The starting design is a nanobody directed at suppressor of cytokine signaling 2 from Scleractinia, the stony corals. All structures and binding outcomes here are computed, and none has been measured. Residues are numbered sequentially along each chain, without an antibody numbering scheme.

Target, possibly a single domain: MSTKPSQSSLQRGSYLDKVLETLKTSGFYWGTLNANQSKALLIKKKPGSFLIRASSDPKHLFTLSLRTELGVTNIRIVMCDGKFSLDQNNGTSAHAGGNQQGSPKFDCVVKLVFYYILLSKRRNNRQKSSYAGTRDKVAHLSLTSPLYKEVSSLKHLCRRTLNRQLIGESVHRLPVPSKLKVYLRSYQYPV

Starting nanobody: QVQLVESGGGLVQPGGSLRLSCAASGFTLKDNHMSWVRQAPGEGFEWVSSIDSDGVTSDGDSAKGRFTTSRDDAKNTLYLQMSNLQPEDTGVYYCATYRLLSGGLLRRSWGQGTQVTVSS

Modelled complex:
């Protein structure tokens, strides 16, 4: 099969550039921070604190580093068919197709992170010290507090605050100039 | 199917040393977050030390400077080297792991524990 690096390769490269740009905009992407450095930052933070970094594993682009009650742990972010999910150590397939079942897939790493933050909020009312104070066999992943690399610009801080208020609403309905609508549409997460 | 079996505990005099082992089966230890946790008589669980999949260790306050966590990937075994043991270190020592399952669930696996007793 003779194919040149095609429009698909260029579109994929542009797609990944956009994913990375959104991740950099989040403020919790720490780039090439290594595992020792991520531990140093997170170990003094409360459980649920996290950051995203470039993976040291050549098979993965990104790693989620998370402070738990039992130290700092790292979860690799898998990309499959242009979508991201958290890596699972599931030795047996849950489905006949051999696909990674039940792990939601997202076209953006920040969206993936926000999903797990929401999931953690729903569960925090029922669990106080799930990792250290109990021998329960199953618990929920707890992501609560992004570790921001820098103080974000006032403009971006305002955007995040506005995004908290716009739940389910469309930016185009806001009574603001078109240029500001473009800015708001480029990052639609409250984190 | 996941099993963690601790060993190497025993009676030791203050200032002494012990090396605990945790044999893992049913999963690949080096791909997972592994922790040592202890429970003194009549107390809750205390995090001692952990090692992540990149080999980076994190120590709890009580372990700092005295305990070293390591692993042997070929033997699928986690180790805790304890030195300068004191009576306050007496307790049952467990190894534990977290595994991410689908749907954002974490499965915790704990061993049965091994007793460490520090007394003169």
């Amino acid at each position: 099969m003779s194919t040149k690096p095609s429009q698909s390769s260029l579109q994929r490269g542009s797609y990944l550039d956009k994913v990375l740009e959104t991740l950099k905009t989040s403020g919790f992407y720490w780039g090439t921070l290594n595992a020792n450095q991520s531990k140093a930052l997170l170990i003094k933070k409360k459980p649920g604190s996290f950051l995203i970094r470039a993976s040291s594993d050549p098979k993965h682009l990104f790693t989620l580093s998370l402070r738990t009650e039992l130290g700092v742990t790292n979860i690799r972010i898998v990309m499959c068919d242009g979508k991201f999910s958290l890596d699972q150590n599931n030795g047996t397939s849950a489905h006949a197709g051999g696909n990674q079942q039940g792990s939601p897939k997202f076209d953006c790493v920040v969206k993936l992170v926000f999903y797990y933050i929401l999931l953690s909020k729903r569960r925090n009312n029922r669990q106080k010290s799930s990792y250290a104070g109990t021998r329960d066999k199953v618990a929920h992943l707890s992501l609560t507090s992004p570790l921001y690399k820098e103080v974000s610009s006032l403009k971006h801080l305002c955007r995040r605050t506005l995004n908290r208020q716009l739940i389910g609403e469309s930016v185009h309905r806001l009574p603001v100039p078109s240029k500001l609508k473009v800015y708001l549409r480029s990052y639609q997460y409250p984190v | 199917q996941v099993q963690l079996v601790e060993s190497g505990g025993g009676l030791v005099q203050p200032g002494g040393s012990l090396r605990l082992s945790c044999a893992a089966s049913g999963f690949t230890l080096k791909d997972n977050h592994m922790s040592w946790v202890r429970q003194a008589p009549g107390e809750g669980f205390e995090w001692v030390s952990s090692i992540d999949s990149d080999g980076v260790t994190s120590d709890g306050d009580s372990a700092k400077g005295r305990f070293t966590t390591s692993r042997d990937d070929a033997k699928n075994t986690l180790y805790l080297q304890m030195s300068n043991l004191q009576p306050e270190d007496t307790g049952v020592y467990y190894c534990a792991t977290y595994r991410l399952l689908s749907g954002g669930l974490l499965r915790r696996s704990w061993g049965q524990g091994t007793q460490v007793t520090v007394s003169s």

The nanobody's His33, Ser35, Trp47 and Tyr98 gather around the target's Leu70 loop. CDR2 lies against the target helix carrying Ala35 and Lys39, with its Asp54 reaching the target's Arg53 and Arg76. CDR3 runs alongside target residues Lys137 to Leu141, pairing backbone to backbone.

## Mutant 1

The substitution is Arg107→Lys, at a CDR3 position that only grazes the target's Lys137 and Val138. Per the model, it probably leaves recognition of the target intact, and the starting design is kept. Lysine retains the charge and makes similarly faint contacts, now including the target's Asp136.

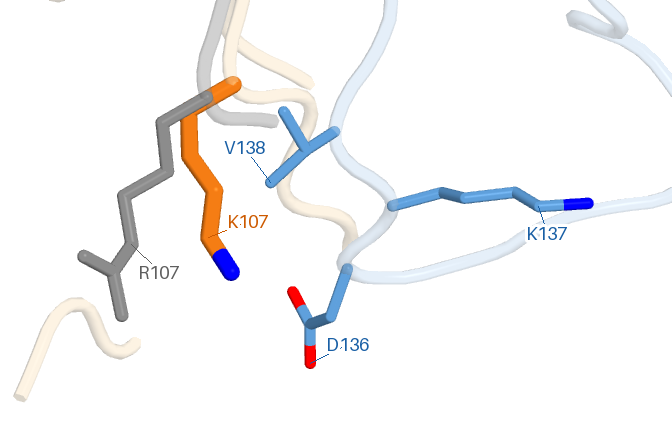
Arg107→Lys beside the target's Asp136, Lys137 and Val138, with the old side chain gray, the new one orange and target residues blue. Only one of the repeated predictions is pictured each time, with dashes for its possible hydrogen bonds; the text goes by what most predictions agree on, which may be fewer bonds.

## Mutant 2

This mutant combines Asp52→Ser, Asp54→Pro and Leu105→Val. The two CDR2 aspartates hydrogen-bond to the target's Asn74 and pair with its arginines, respectively, while Leu105 rests on its Val138 and His140. Together the substitutions are predicted to impair binding, and they are dropped. No reliable pose emerges. Losing both carboxylates near a basic patch is a plausible cause, though none of the changes is isolated.

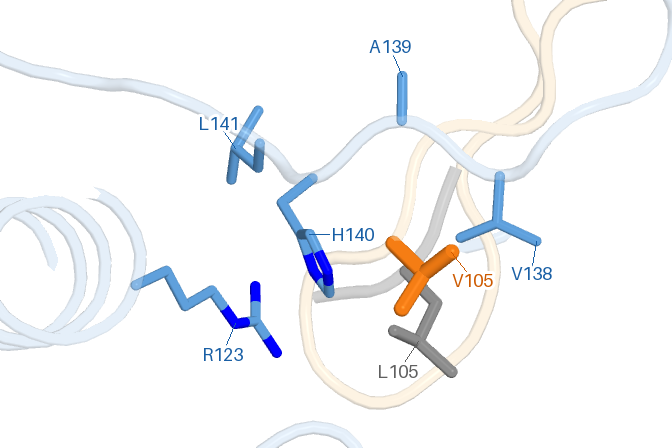
Leu105→Val near the target's Val138, Ala139 and His140.

## Mutant 3

Leu100→Gly removes a CDR3 side chain that lies against the target's Leu86. The mutant is predicted to underperform the best design so far and is set aside. The model cannot place it with confidence, perhaps because glycine both gives up a hydrophobic contact and loosens the loop.

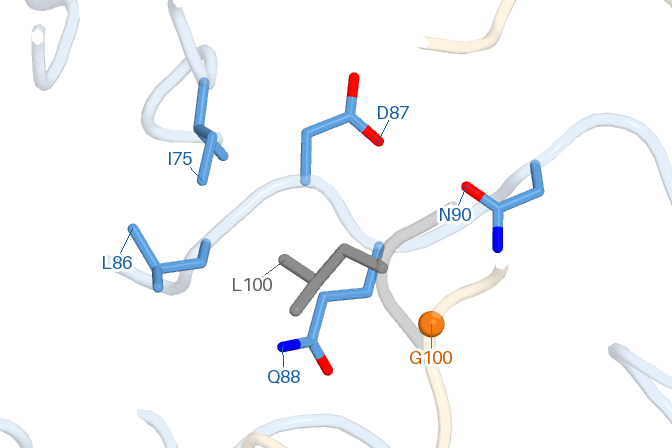
Leu100→Gly near the target's Ile75, Leu86 and Gln88.

## Mutant 4

Val56→Ala, Leu101→Ser and Gly104→Tyr come together. Val56 sits on the target's Ala35, Asn36 and Lys39, Leu101 brushes its Gln88, and Gly104 shares a backbone hydrogen bond with its Leu141. In the model, the set probably impairs recognition, so it is not kept. The pose is uncertain. Tyrosine may crowd the backbone pairing, or alanine may cover the helix too thinly.

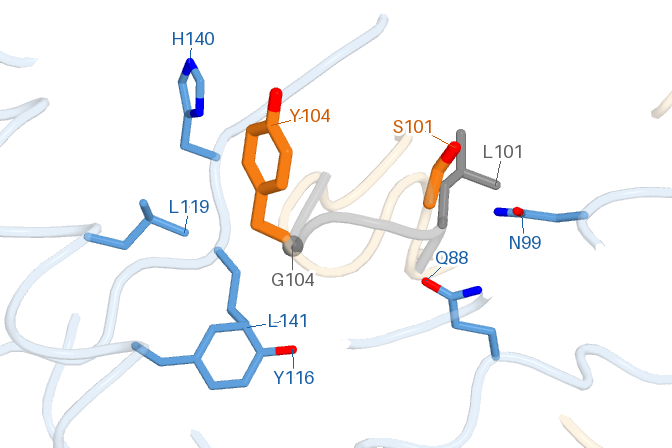
Gly104→Tyr and Leu101→Ser near the target's Gln88, Tyr116 and Leu141.

## Mutant 5

The substitutions are Val56→Leu, Ser102→Asn and Gly103→His. Val56 contacts the target helix, Ser102 bonds through its backbone to the target's Gln88, and Gly103 skims the target's Leu119 and Arg123. Introduced together, they weaken predicted binding and are discarded. All three add bulk, but without a dependable pose no particular clash can be identified.

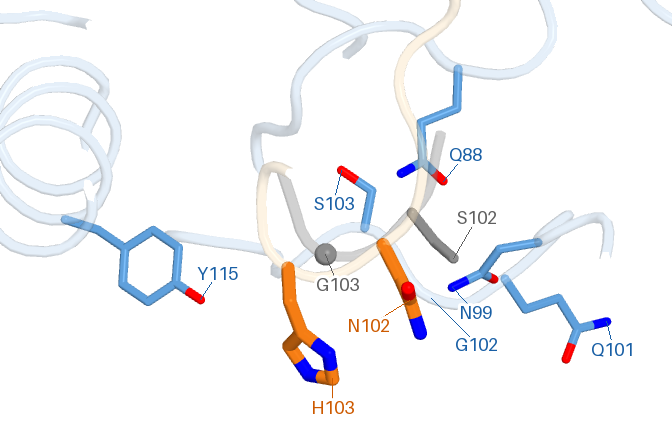
Ser102→Asn and Gly103→His near the target's Gln88, Gly102 and Ser103.

## Mutant 6

Ser35→Tyr alters a CDR1 contact with the target's Leu70, while Leu105→Thr and Arg107→Asp alter residues facing its Val138. The computed standing is below the best design so far, which stays. No convincing complex is found. A ring at position 35 may not fit, although the CDR3 changes could also contribute.

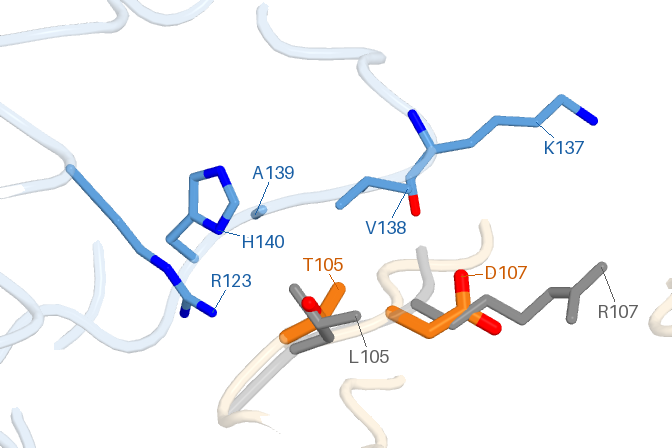
Leu105→Thr and Arg107→Asp along the target's Lys137 to His140.

## Mutant 7

Ser35→Trp alone replaces the small residue touching the target's Leu70. According to the model, it probably impairs recognition, and serine is retained. Again the pose is unresolved. This single change suggests there is little room at position 35, consistent with the tyrosine mutant.

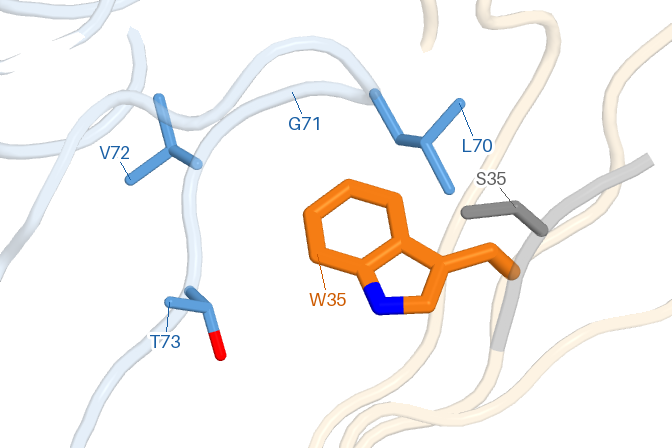
Ser35→Trp beside the target's Leu70 to Thr73.

## Mutant 8

Here Ser58→Asp joins Arg99→Leu and Leu105→Asp. Ser58 meets the target's Lys39, Arg99 lightly touches its Asn89, and Leu105 covers its Val138 and His140. The combination is expected to impair binding and is dropped. It has no trustworthy pose. A short, charged side chain against Val138 may be unfavorable, but its effect cannot be separated from the others.

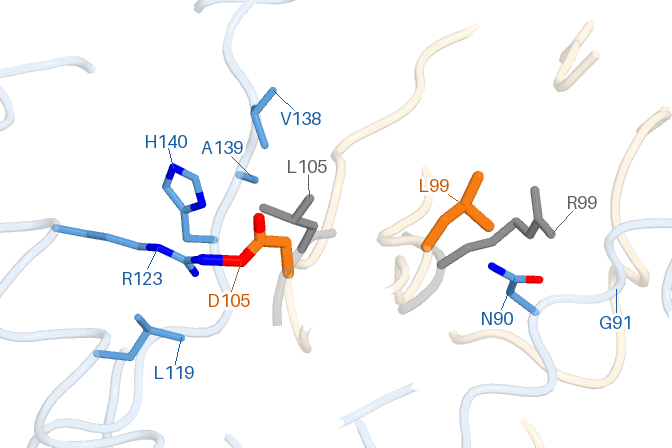
Leu105→Asp and Arg99→Leu near the target's Asn90, Val138 and His140.

## Mutant 9

Asp54→Glu lengthens the CDR2 residue that touches the target's Ala35 and forms salt bridges with its Arg53 and Arg76. The mutant is predicted to outperform the best design so far by a wide margin, and it takes that place.

Glu54 keeps the Ala35 contact and the Arg53 bridge and adds a hydrogen bond to the target's Ser56. The Arg76 bridge is absent here, though it reappears in later models, and the nanobody's Arg108 loses its packing on the target's Tyr131. The extra methylene probably lets the carboxylate settle better into this basic, polar patch.

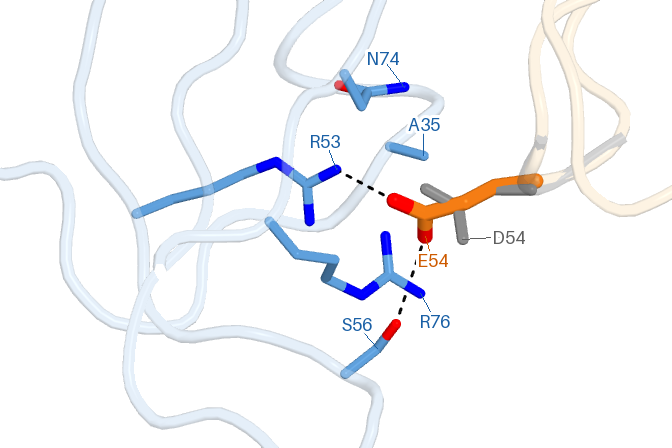
Asp54→Glu among the target's Arg53, Ser56 and Arg76.

## Mutant 10

His33→Leu replaces a CDR1 residue that hydrogen-bonds to the backbone of the target's Leu70 and leans on its Thr73. Per the model, it probably enhances recognition, and it is carried forward with Glu54.

Leu33 lies along the whole target stretch from Leu70 to Thr73. The nanobody's Ser58 gains contact with the target's Ile43, and its Arg108 with Leu70. Both His33's and Ser50's hydrogen bonds to the Leu70 backbone disappear, so broader nonpolar contact seems to be worth more here than those bonds.

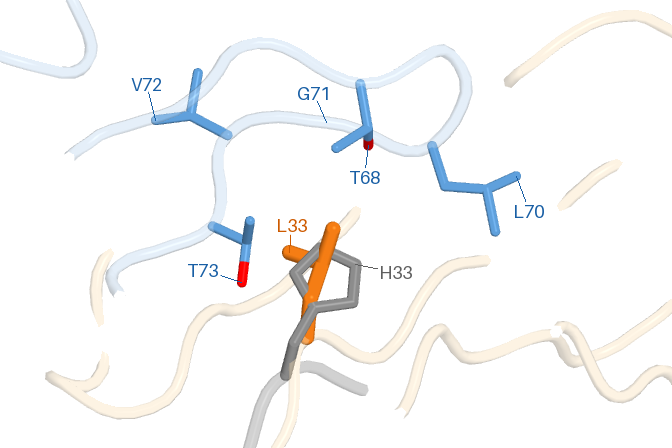
His33→Leu against the target's Leu70, Gly71, Val72 and Thr73.

## Mutant 11

Arg108→Ser shortens a CDR3 residue that now forms a salt bridge with the target's Glu69, touches its Leu70, and bonds to the backbones of its Ser130 and Lys137. The substitution has essentially no effect on predicted binding and is not adopted. Serine preserves the backbone pairing with Lys137 and adds a side-chain bond to that backbone, while nearby framework contacts shift. The pairing may matter more than arginine's long reach.

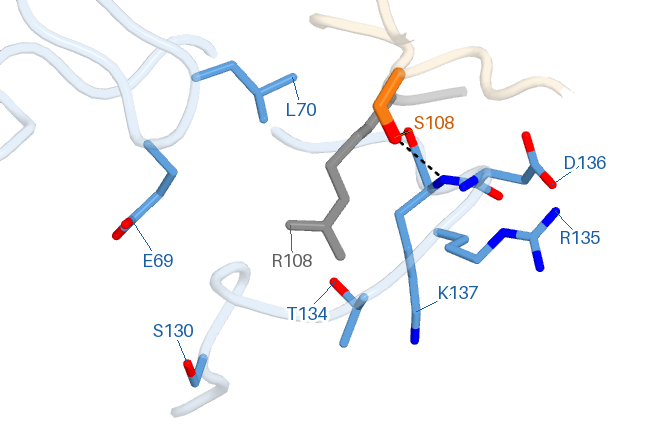
Arg108→Ser near the target's Glu69, Ser130 and Lys137.

## Mutant 12

This mutant carries Asn32→Arg, Ser50→Leu and Asp52→Tyr. Asn32 is marginally in contact with the target's Asn89, as is Ser50 with its Leu70 and Gly71, while Asp52 hydrogen-bonds to its Asn74. The prediction falls far below the best design so far, and the set is dropped. No firm pose results. Larger CDR2 residues could crowd the target loop and sacrifice the Asn74 bond.

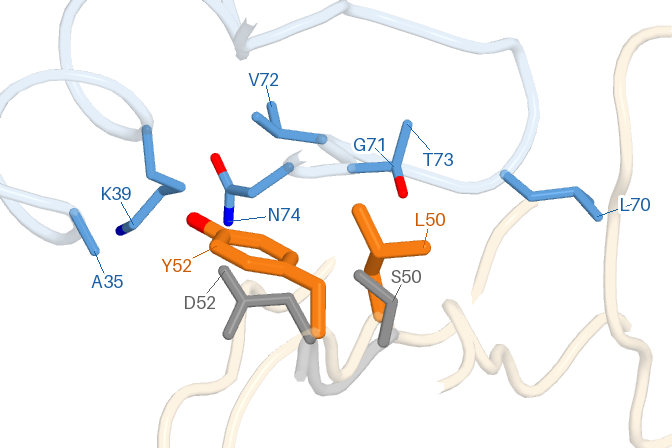
Asp52→Tyr and Ser50→Leu, laid onto the earlier design's pose, near the target's Leu70, Gly71 and Asn74.

## Mutant 13

The substitutions are Asn32→Ser, Thr57→Ala and Leu106→Ile. Asn32 and Thr57 just reach the target's Asn89 and Lys39, respectively, while Leu106 pairs with its Ala139 backbone and touches its Leu141. In the model, recognition probably remains intact, and the best design so far is unchanged. Ile106 keeps both interactions and adds packing on Ala139, Ala57 still grazes Lys39, and Ser32 has no lasting contact. Conservative or peripheral changes like these presumably disturb little.

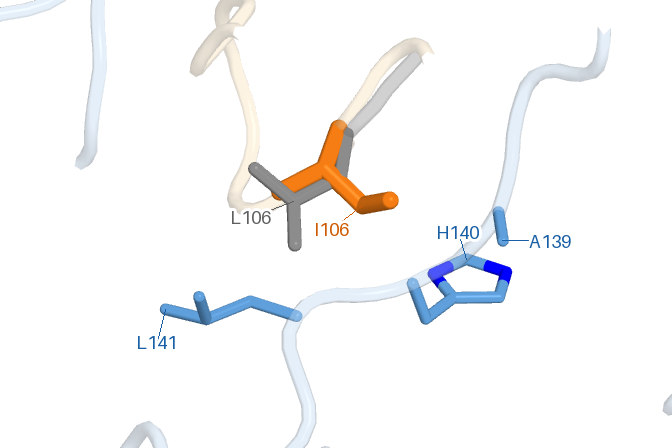
Leu106→Ile beside the target's Ala139, His140 and Leu141.

## Mutant 14

Tyr98→Leu, Arg99→Glu and Leu100→His change three consecutive CDR3 residues. Tyr98 covers the target's Thr68 to Leu70 and hydrogen-bonds to its Glu69, Arg99 has no steady partner, and Leu100 touches the target's Leu86. Together they improve predicted binding, and all three are carried forward.

His100 nestles against the target's Ile75, Leu86 and Gln88, hydrogen-bonding to Gln88 and to the Leu86 backbone. Leu98 contacts the target's Thr68 and Thr73, while Glu99 remains unengaged. Histidine's ability to pack and bond at once is an attractive explanation, but the gain belongs to the set.

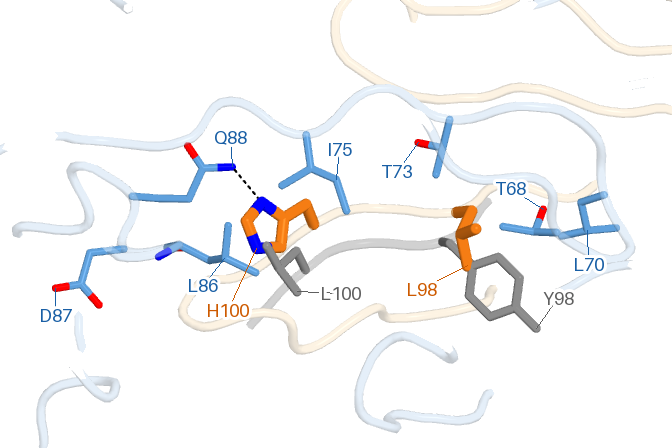
Leu100→His and Tyr98→Leu near the target's Thr68, Thr73, Leu86 and Gln88.

## Mutant 15

Thr97→Ala, Gly103→Asp and Leu105→Arg are introduced together. Thr97 skims the target's Leu70, Gly103 bonds through its backbone to the target's Leu86 and Tyr116, and Leu105 spans the target's Val138 to His140. The mutant roughly matches the best design so far in the prediction and is not adopted.

Asp103 trades the Leu86 bond for bonds to the target's Ser103 and His140, while still bonding to Tyr116. Arg105 contacts Val138 and His140, probably through its long aliphatic stem, and Ala97 stays marginal. Position 105 can therefore carry a charge, at least in this combination.

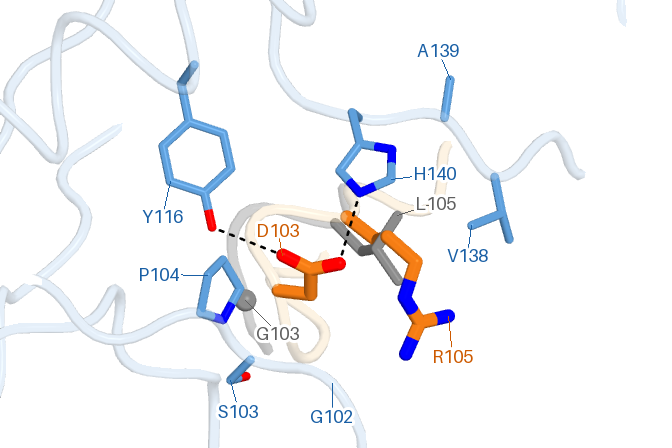
Gly103→Asp and Leu105→Arg near the target's Ser103, Tyr116, Val138 and His140.

## Mutant 16

This mutant combines Ser35→Glu, Glu54→Trp and Gly104→Asp. Ser35 now touches and hydrogen-bonds to the target's Leu70, Glu54 engages its Arg53, Ser56 and Arg76, and Gly104 pairs with its Leu141. Per the model, recognition is probably severely impaired, and the set is discarded. The pose cannot be established. Losing the salt bridges or enlarging either small residue could each be responsible.

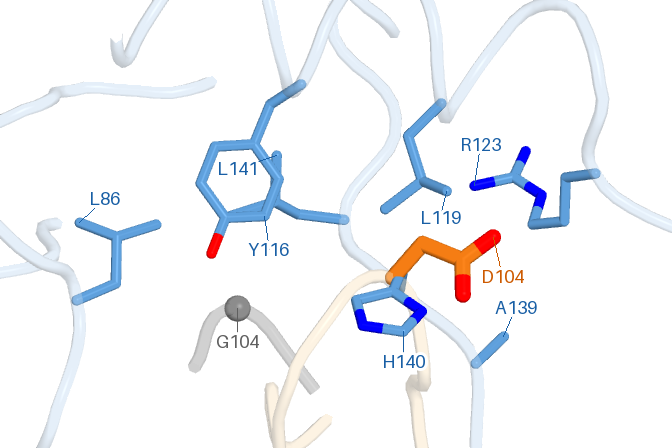
Gly104→Asp, laid onto the earlier design's pose, near the target's Tyr116, His140 and Leu141.

## Mutant 17

The substitutions are Leu33→Trp, Val56→Gln and Leu105→His. The old residues cover the target's Leu70 to Thr73, its Ala35 helix, and its Val138 to His140, respectively. Predicted binding drops sharply, and none is kept. There is no credible pose to inspect. Three packing sites change at once, and tryptophan may be too large for the space leucine fills.

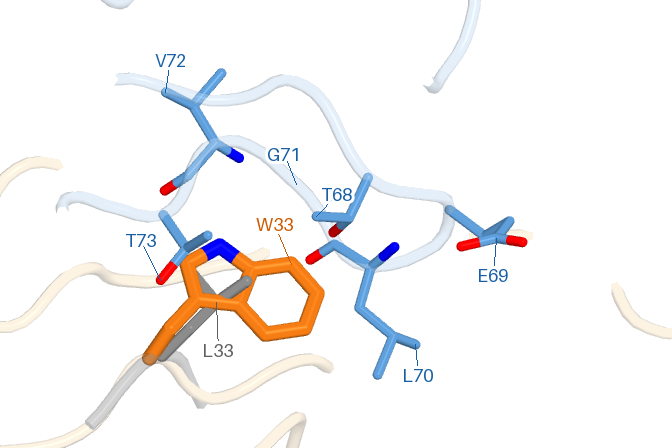
Leu33→Trp, laid onto the earlier design's pose, beside the target's Leu70 to Thr73.

## Mutant 18

Ala96→Tyr enlarges a residue at the base of CDR3 that touches the target's Leu70. The mutant is predicted to underperform the best design so far, so alanine stays. Tyr96 still contacts Leu70, but the nanobody's Leu33 and Arg108 no longer do, and its His100 loses packing on the target's Gln88. Although the nanobody's Ser50 regains its bond to Leu70, the ring appears to displace more useful contacts.

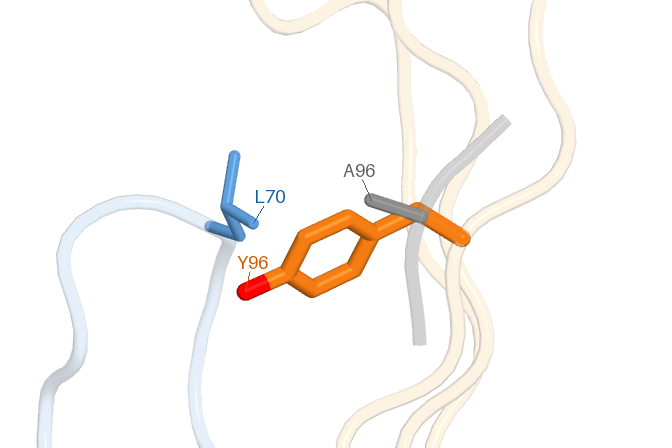
Ala96→Tyr beside the target's Leu70.

## The final design

The best design overall is mutant 14, carrying His33→Leu, Asp54→Glu, Tyr98→Leu, Arg99→Glu and Leu100→His. It is predicted to bind far better than the starting design, with a confidently modelled interface.

Final nanobody: QVQLVESGGGLVQPGGSLRLSCAASGFTLKDNLMSWVRQAPGEGFEWVSSIDSEGVTSDGDSAKGRFTTSRDDAKNTLYLQMSNLQPEDTGVYYCATLEHLSGGLLRRSWGQGTQVTVSS

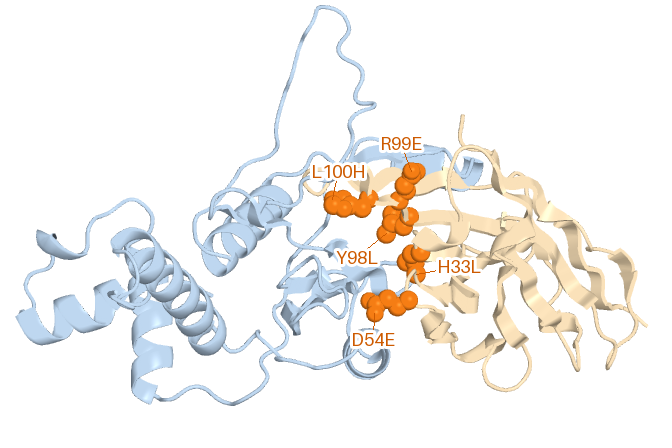
The final complex, with the target pale blue, the nanobody pale orange and side chains that differ from the start shown as orange spheres.

## What this target wants

The predictions favor a snug enclosure for the target's Leu70 loop, built from the nanobody's Leu33, Trp47 and small residues at 35 and 96. They favor glutamate at nanobody position 54, facing the target's Arg53, Ser56 and Arg76. Asp52 and Val56 hold the target's Asn74 and neighboring helix, although neither was varied alone.

In CDR3, position 100 appears to need a side chain against the target's Leu86, and histidine, introduced with Leu98 and Glu99, also supplies hydrogen bonds. Backbone pairing from nanobody positions 104, 106 and 108 to the target's Leu141, Ala139 and Lys137 persists in the final design, with some side-chain freedom from 105 to 108.

The predictions argue against bulky aromatics at 35 or 96 and against glycine at 100. Less certainly, since these changes came only in combinations, they discourage removing the acids at 52 and 54, enlarging Leu33, or replacing Val56 or Gly104.